Designing a nanobody against a tetratricopeptide repeat protein

An aspartate on a helix marks this site, with hydrophobic helical residues and tyrosine-bearing loops around it. The target is a tetratricopeptide repeat protein from Gammaproteobacteria, possibly a single domain of it, and the binder is a 117-residue nanobody.

Target sequence: MNSEELYKKAMELESKCEHKAAISTYKEIVKKSNDPRHFIAFGVCLQKCGHWKQSIEVLESGIALKPHYCEGDARLFLAKALFKSGKKGLAIKQWQHVSKMQPEYPSYESVQNEAKKMLAQNA

Starting nanobody: QLQLVESGGGLVQAGGSLRLSCTASGSYTLMGWFRQGPGKEREFVAVIEAASGSTYYVDSVKGRFTISRDNAKNTLYLQMNSLKSEDTAVYYCAATTTIYAAFLDYWGKGTRVTVSS

Computed backbone of the complex, before any changes:
């Protein structure tokens, strides 16, 4: 299966609450994919399972792929994993970064507003 | 379960134009187009936000492609002008009900566009 077909399988497994199988499928995907969406989805799946440290690593890998249209998404989820891991200072840096990004994509305004909300609550 | 149906693909000469359509069966927050060329990874093309009507395009199509929406028909259009051989791909409509472009969970089956020289 190509990486996009595996990604659809992983999303279906998540919809059925089969998180361990979804994680296994995502691990296969990220061995051969260069699509930032695949890394972000994996990172979020890990967060749903409480695997915050692994989520940080996967999301950082996704950001390294220069995600352009979904960079703000990736950084918000990274901030959440950092915060849940007790790394509040690093989470604040991510929220600050997102709040200052120039909107390159319509959803970035909504993503920036979420970052500003988190800063107001935690900084 | 949001369903997306694309149409309008075909064979076109370089420099020509083609319009793709995607009809959605329900509400969305973001909807757009991706494409996958022969032997390539799937790449982002264009998106529209339902609430604002705001659009965004990958740099390689800016000025040539225009995304638009007919709200009454719940249909998204991609007007492709000045087509190049590099635009040859299967074009997929995708949508999400989230604010995150990373989670385009709903996909059409794709429509093939071939640009001949």
């Amino acid at each position: 299966m190509n990486s996009e077909e595996l990604y659809k399988k992983a999303m279906e497994l998540e919809s059925k609450c089969e998180h361990k199988a979804a994680i296994s499928t995502y691990k296969e995907i990220v061995k051969k994919s260069n699509d930032p969406r695949h890394f972000i989805a994996f990172g979020v799946c890990l967060q749903k399972c409480g695997h915050w440290k692994q989520s940080i690593e996967v999301l950082e890998s996704g950001i390294a792929l220069k995600p352009h249209y979904c960079e703000g998404d990736a950084r918000l989820f990274l901030a959440k994993a950092l915060f849940k891991s007790g790394k509040k200072g690093l989470a604040i840096k991510q929220w600050q970064h997102v709040s200052k990004m120039q909107p390159e994509y319509p959803s970035y305004e909504s993503v920036q507003n979420e970052a500003k909300k988190m800063l107001a609550q935690n900084a | 379960q949001l369903q997306l149906v694309e149409s309008g693909g075909g064979l076109v000469q370089a420099g020509g134009s083609l319009r793709l359509s995607c009809t959605a069966s329900g509400s969305y927050t973001l909807m757009g187009w991706f494409r996958q060329g022969p032997g390539k990874e799937r790449e982002f093309v264009a998106v529209i936000e339902a609430a604002s009507g705001s659009t965004y395009y990958v740099d390689s199509v800016k000025g040539r492609f225009t995304i638009s929406r007919d709200n009454a028909k719940n249909t998204l259009y991609l007007q492709m002008n000045s087509l190049k051989s590099e635009d040859t791909a299967v074009y997929y409509c995708a949508a999400t009900t989230t604010i995150y472009a990373a989670f385009l969970d709903y996909w059409g089956k794709g429509t093939r566009v071939t640009v001949s020289s």

All structures and effects on binding here are a prediction model's estimates, presumably sensible but never measured. Numbering runs sequentially along each chain, without an antibody scheme. Mutations are always in the binder, and the residues they touch are the target's. Each variant is built on and compared with the incumbent, the best design so far, which stays unless outranked.

1. What does Asp105Thr do in the binder's third variable loop, CDR3, where the aspartate grazes target Met11? Result: Predicted binding is stronger, and the mutation is kept. Threonine rests against Met11, although binder Val47 and Ala101 lose contact with target Tyr105. An uncharged side chain with a methyl group probably suits methionine better than a carboxylate does.

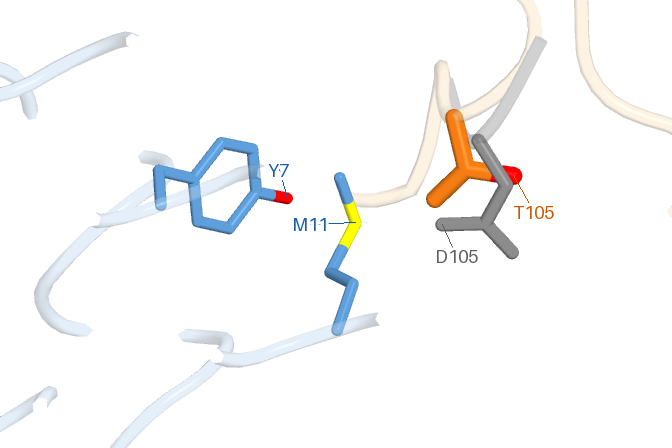
Asp105Thr, with the old side chain gray, the new one orange, and target Tyr7 and Met11 blue. Here and below, any dashes link polar atoms that lie close in one sampled model; the discussion ignores those that don't recur across predictions.

2. In CDR3, Tyr100 lies against target Asp73, Phe77 and Val111. How does Tyr100Arg fare? Result: It ranks far worse. Arginine forms a salt bridge with target Glu114 but gives up the ring's contacts, suggesting that this charge pair cannot replace aromatic packing on the helices.

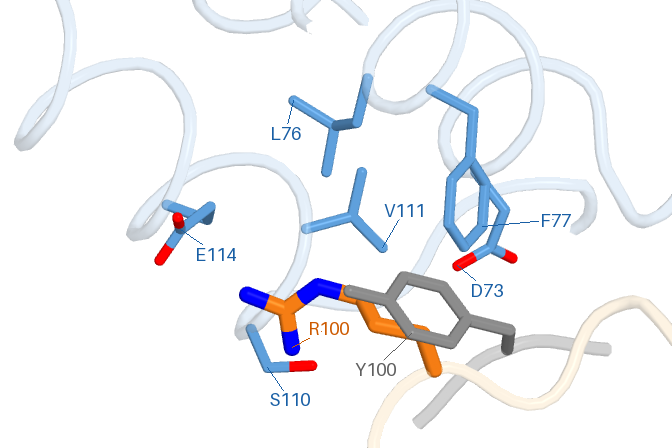
Tyr100Arg beside target Asp73, Phe77, Val111 and Glu114.

3. Binder Tyr56, by CDR2, contacts target loop residues Tyr69, Tyr105 and Pro106, while Phe103 in CDR3 covers helical Ile40, Ala41, Val44 and Phe77. What follows from Tyr56Arg + Phe103Trp? Result: The modelled interaction gets weaker. Arginine trades Tyr69 and Pro106 for target Pro103, and the bulkier tryptophan loses Ala41. Either mutation could be responsible.

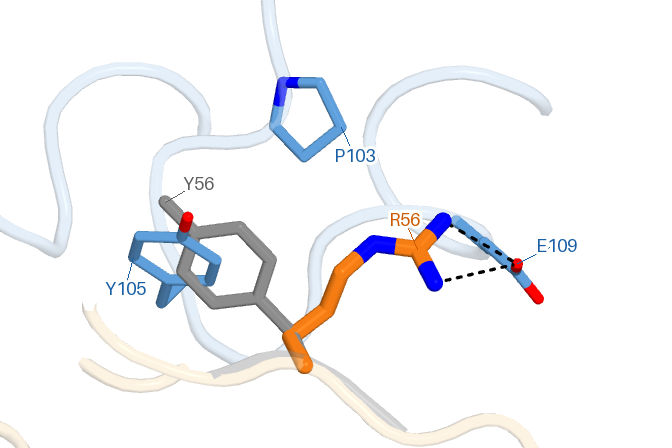
Tyr56Arg near target Pro103, Tyr105 and Glu109.

4. Binder Ala101 touches target Tyr69 and hydrogen-bonds through its backbone to Asp73. What is the effect of Ala101Lys? Result: Predicted binding is much weaker, and the nanobody has no reliable placement. Despite the nearby acid, lysine may be too long for this space.

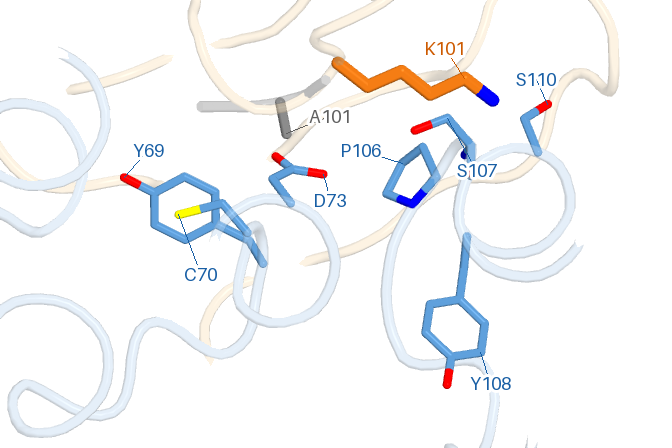
Ala101Lys among target Tyr69, Cys70, Asp73 and Ser107.

5. Does Leu30Ala matter, given that this CDR1 leucine only brushes target Pro106? Result: The predicted effect is strongly negative. Alanine makes no consistent contact, binder Tyr56 loses target Tyr69, and binder Ile99 loses target Val111. The leucine may therefore brace neighboring binder loops.

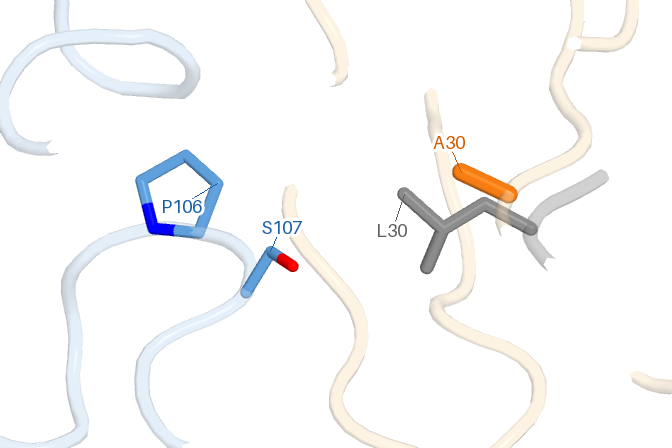
Leu30Ala near target Pro106 and Ser107.

6. Tyr56Phe + Ala101Gly removes a hydroxyl from the ring on target Tyr69, Tyr105 and Pro106, and a methyl from the residue against Tyr69 and Asp73. How does it rank? Result: Far worse. Phenylalanine retains only Pro106, and glycine keeps only the backbone bond to Asp73. Both leave Tyr69, a plausible cost, though their shares cannot be separated.

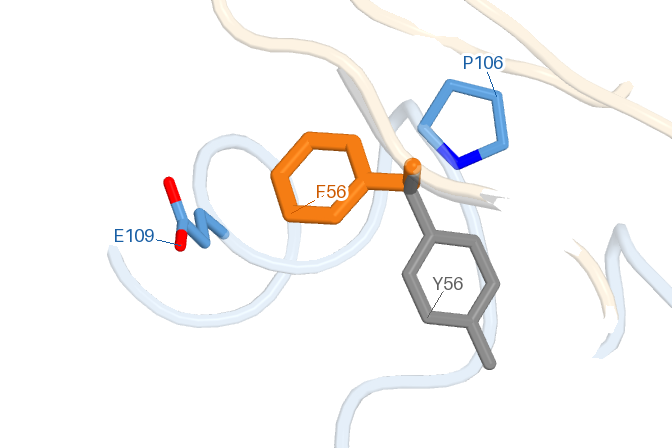
Tyr56Phe beside target Pro106 and Glu109.

7. Binder framework residue Val47 meets target Pro106, and binder Tyr100 meets Asp73, Phe77 and Val111. What happens with Val47Ile + Tyr100Asn? Result: The pair is predicted to weaken binding greatly. No trustworthy pose emerges. Loss of the aromatic ring is a likely cause, but the larger isoleucine could contribute.

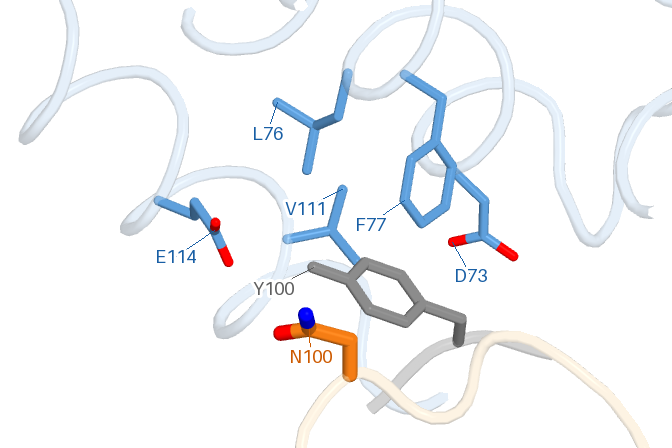
Tyr100Asn with target Asp73, Leu76, Phe77 and Val111.

8. Binder Ala102 nestles against target Ile40 and Asp73, with a backbone hydrogen bond to the latter. With binder Tyr56 still on Tyr69, Tyr105 and Pro106, what does Tyr56Leu + Ala102Gln do? Result: The modelled interaction gets much weaker, and its geometry is uncertain. Glutamine may crowd the helices, although the leucine's effect is not isolated.

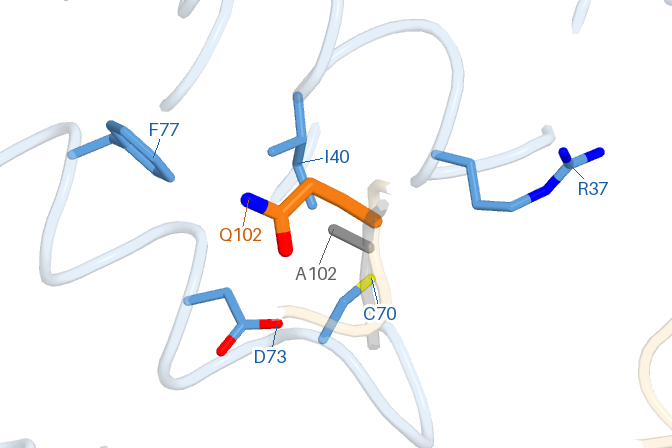
Ala102Gln among target Arg37, Ile40, Cys70 and Asp73.

9. How does CDR3 respond to Ile99Tyr + Ala101Pro, where isoleucine contacts target Ser110 and Val111, and alanine contacts Tyr69 and Asp73? Result: The variant ranks far worse. Tyrosine only skims target Ser107. Proline keeps Tyr69 but loses the backbone bond to Asp73, as expected of a residue with no amide hydrogen. New hydrogen bonds elsewhere, to target Arg37 and Glu4, apparently cannot compensate.

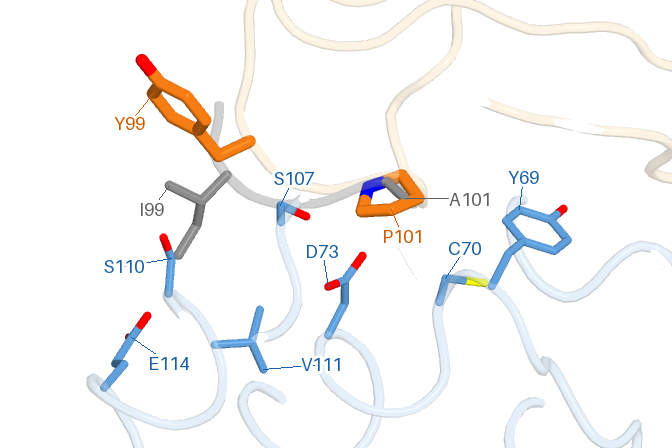
Ile99Tyr + Ala101Pro with target Tyr69, Asp73, Ser107, Ser110 and Val111.

10. Ser54 in CDR2 lightly touches target Pro106, and binder Phe103 sits on Ile40, Ala41, Val44 and Phe77. What comes of Ser54Gly + Phe103Tyr? Result: Predicted binding is weaker. Glycine has no lasting contact, and tyrosine loses Ile40 and Ala41. A hydroxyl may fit this hydrophobic patch poorly, though glycine could also loosen CDR2.

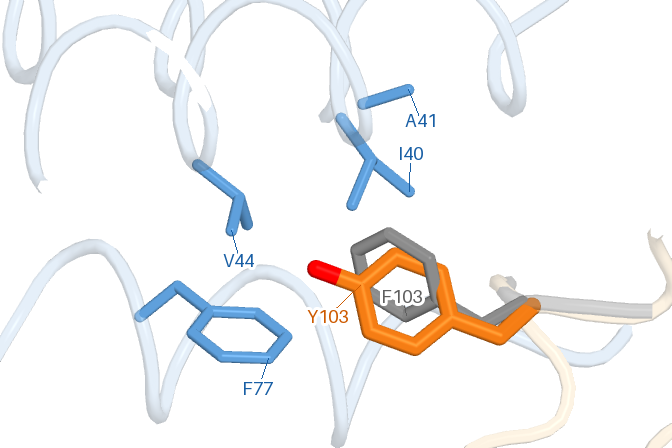
Phe103Tyr against target Ile40, Ala41, Val44 and Phe77.

11. Glu49Lys reverses a charge at the start of CDR2, in glancing contact with target Pro106 and Ser110. Which way does the prediction move? Result: The predicted effect is negative. Lysine gains a salt bridge to target Glu109, while binder Ile99 loses target Val111. These contacts do not clearly explain the outcome.

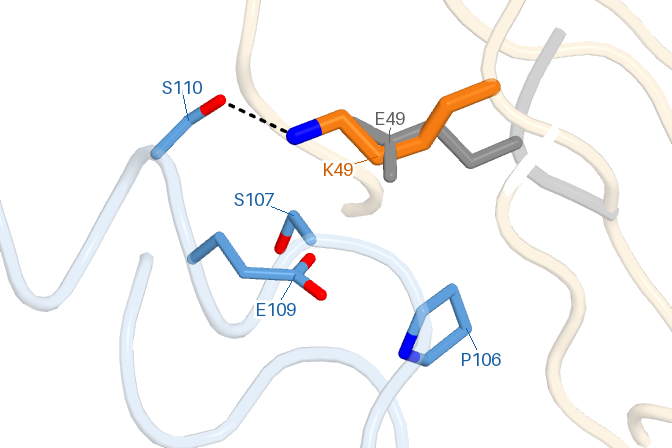
Glu49Lys near target Pro106, Glu109 and Ser110.

12. What about Glu49Ser + Ala101Val, replacing the glutamate that grazes target Pro106 and Ser110 and the alanine on Tyr69 and Asp73? Result: The pair is predicted to strengthen binding and joins the incumbent. Serine settles against Pro106, while valine preserves the Tyr69 contact and the Asp73 backbone bond. Binder Leu104 gains a backbone bond to target Arg37, and binder Tyr106 reaches target Glu4. Removing an acid near target Glu109 may help, as may a little more hydrophobic bulk at 101, but neither is tested alone.

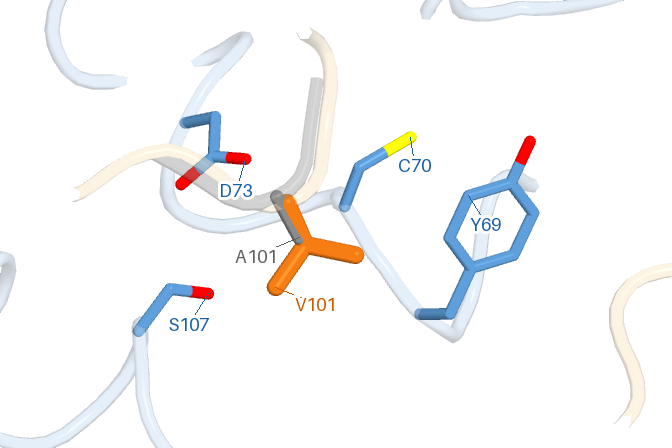
Ala101Val among target Tyr69, Cys70, Asp73 and Ser107.

13. Binder Ile99 now only brushes target Ser107 and Ser110. What does Ile99Leu change? Result: Predicted binding is essentially unchanged, so isoleucine stays. Leucine makes the same faint contacts, suggesting that the position of the branch matters little here.

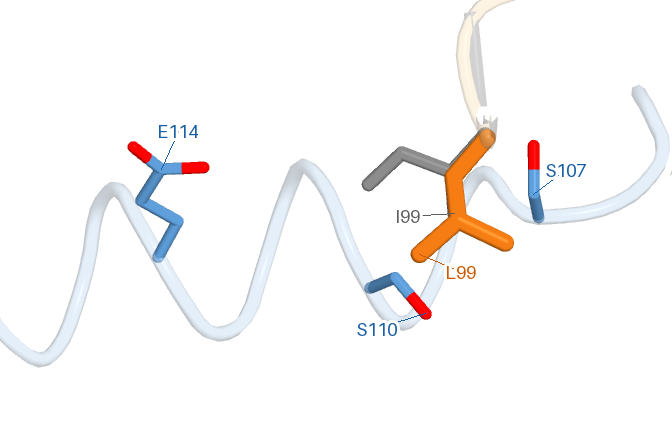
Ile99Leu near target Ser107, Ser110 and Glu114.

14. Binder Tyr56 now rests on target Glu104 and Tyr105, and binder Val101 engages Tyr69 and Asp73. How does Tyr56Ile + Val101Asn compare? Result: It ranks worse. Isoleucine adds contacts with target His68, Tyr69 and Pro106, and asparagine adds hydrogen bonds to Ser107 and the backbones of Tyr69 and Pro106. However, binder Leu104 and Tyr106 let go of target Arg37 and Glu4. Those losses, or the cost of stripping water from an amide, may outweigh the gains.

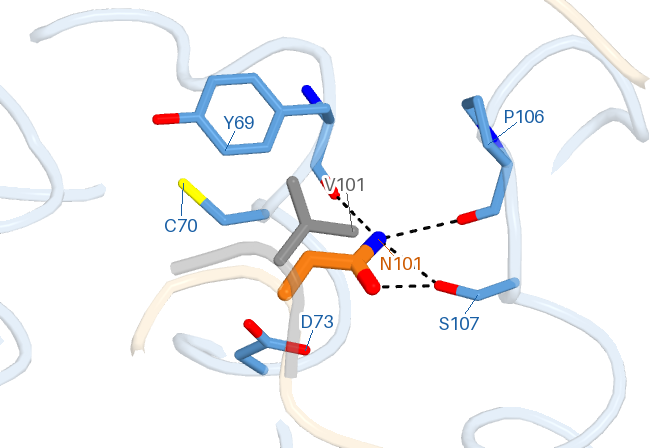
Val101Asn with target Tyr69, Asp73, Pro106 and Ser107.

15. Thr29 in CDR1 has no regular target partner, while binder Tyr56 contacts Glu104 and Tyr105. What is the effect of Thr29Ile + Tyr56Gly? Result: The modelled interaction gets stronger, and both mutations are kept. Isoleucine remains unengaged and glycine only skims the target loop, but binder Tyr57 gains a backbone hydrogen bond to target Tyr105, and binder Trp107 reaches Met11. Removing the ring may let the backbone approach, though Ile29 could help from within the binder.

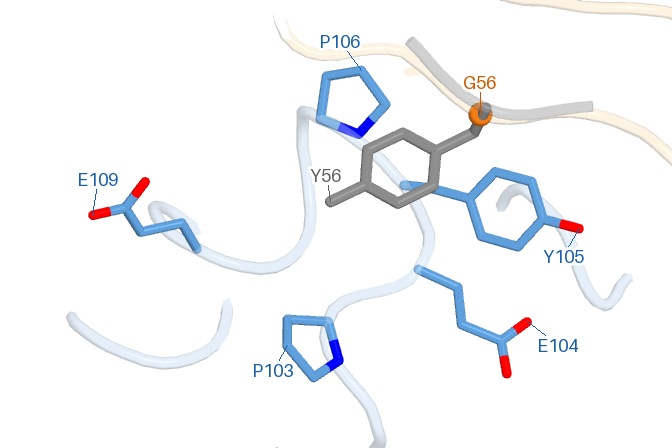
Tyr56Gly beside target Glu104, Tyr105 and Pro106.

16. Binder Leu30 grazes target Pro106 and Ser107, and binder Ala102 fits against Ile40, Cys70 and Asp73. Where does Leu30Phe + Ala102Glu lead? Result: Predicted binding is far weaker, with no dependable pose. Glutamate probably brings excess bulk and a repelling charge next to Asp73, and phenylalanine may also disturb the binder's loops.

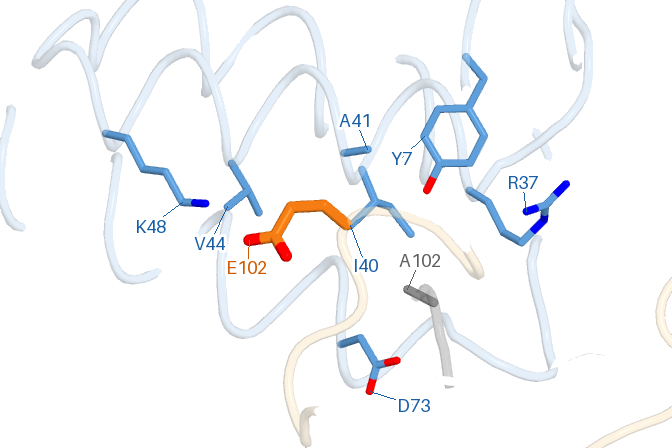
Ala102Glu among target Arg37, Ile40, Val44 and Asp73.

17. What does Tyr100Asn do alone, with the tyrosine still on target Asp73, Phe77 and Val111? Result: The predicted effect is strongly negative, and the binder cannot be placed with confidence. This isolates the mutation, and suggests that a small polar amide cannot supply the ring's broad packing surface.

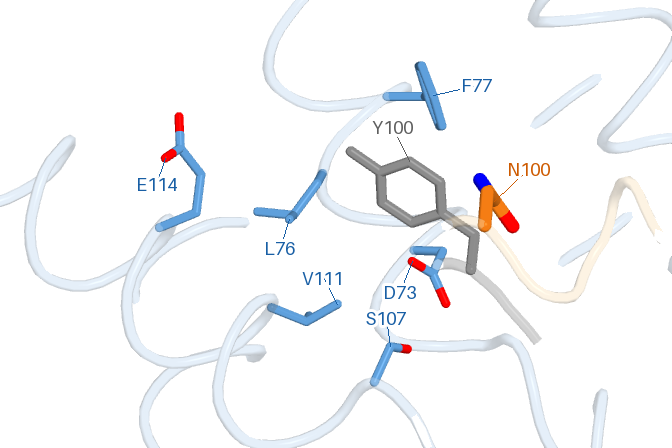
Tyr100Asn beside target Asp73, Leu76, Phe77 and Val111.

18. Binder Gly56 lightly contacts target Glu104, Tyr105 and Pro106, while binder Ala102 meets Ile40, Cys70 and Asp73. How does Gly56Tyr + Ala102Gly fare? Result: It ranks far worse and yields no reliable complex. Since earlier incumbents accommodate Tyr56, suspicion falls on the lost methyl and added flexibility at 102, although the pair cannot prove this.

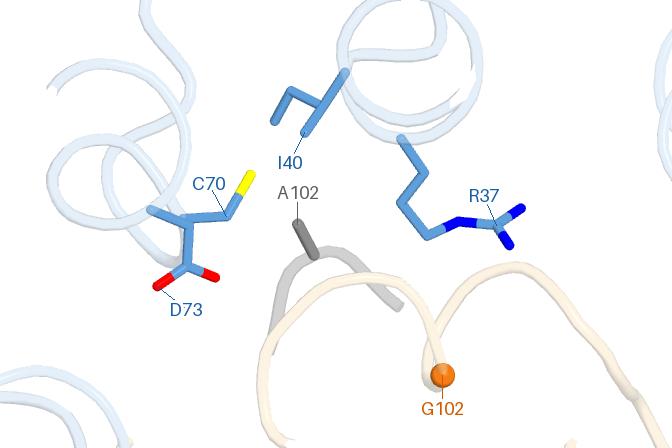
Ala102Gly with target Arg37, Ile40, Cys70 and Asp73.

The best design is variant 15, carrying Thr29Ile + Glu49Ser + Tyr56Gly + Ala101Val + Asp105Thr. It ranks far better than the start, and its interface is predicted with confidence.

Final nanobody: QLQLVESGGGLVQAGGSLRLSCTASGSYILMGWFRQGPGKEREFVAVISAASGSTGYVDSVKGRFTISRDNAKNTLYLQMNSLKSEDTAVYYCAATTTIYVAFLTYWGKGTRVTVSS

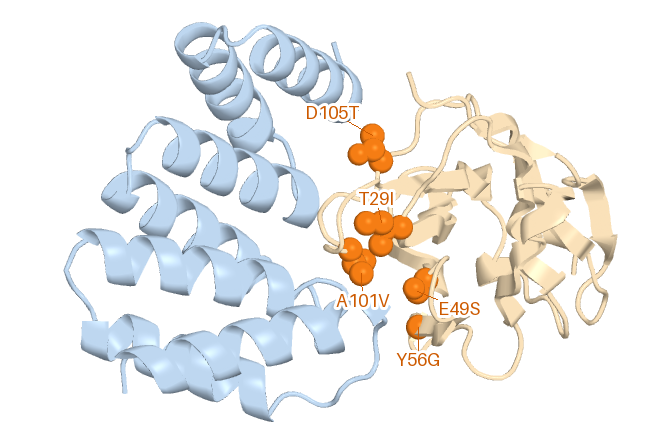
The final complex, with the target pale blue, the binder pale orange and the mutated side chains as orange spheres.

The predictions favor a binder whose positions 100 to 103 carry the interface around target Asp73, with backbone hydrogen bonds to it from 101 and 102. They prefer tyrosine at 100 against target Phe77 and Val111, a compact hydrophobic residue such as valine at 101 against Tyr69, alanine at 102 beside Ile40, and phenylalanine at 103 over Ala41, Val44 and Phe77. Around this core, binder Phe34 and Phe44 contact target Tyr69, and binder Arg42 and Lys62 pair with target Glu4 and Glu104, though these framework positions are untested. Leucine at binder position 30 and threonine at 105 are also favored, as are serine at 49 and glycine at 56, each judged only alongside a partner mutation.

The predictions argue against trading the ring at 100 for a polar or charged chain, shrinking Leu30, or placing lysine at 49 or 101. Paired mutations warn more tentatively against glycine, proline or asparagine at 101, glycine or long polar residues at 102, and enlarged rings at 103. On this target, they favor a close hydrophobic fit with intact backbone bonds over added side-chain salt bridges and hydrogen bonds.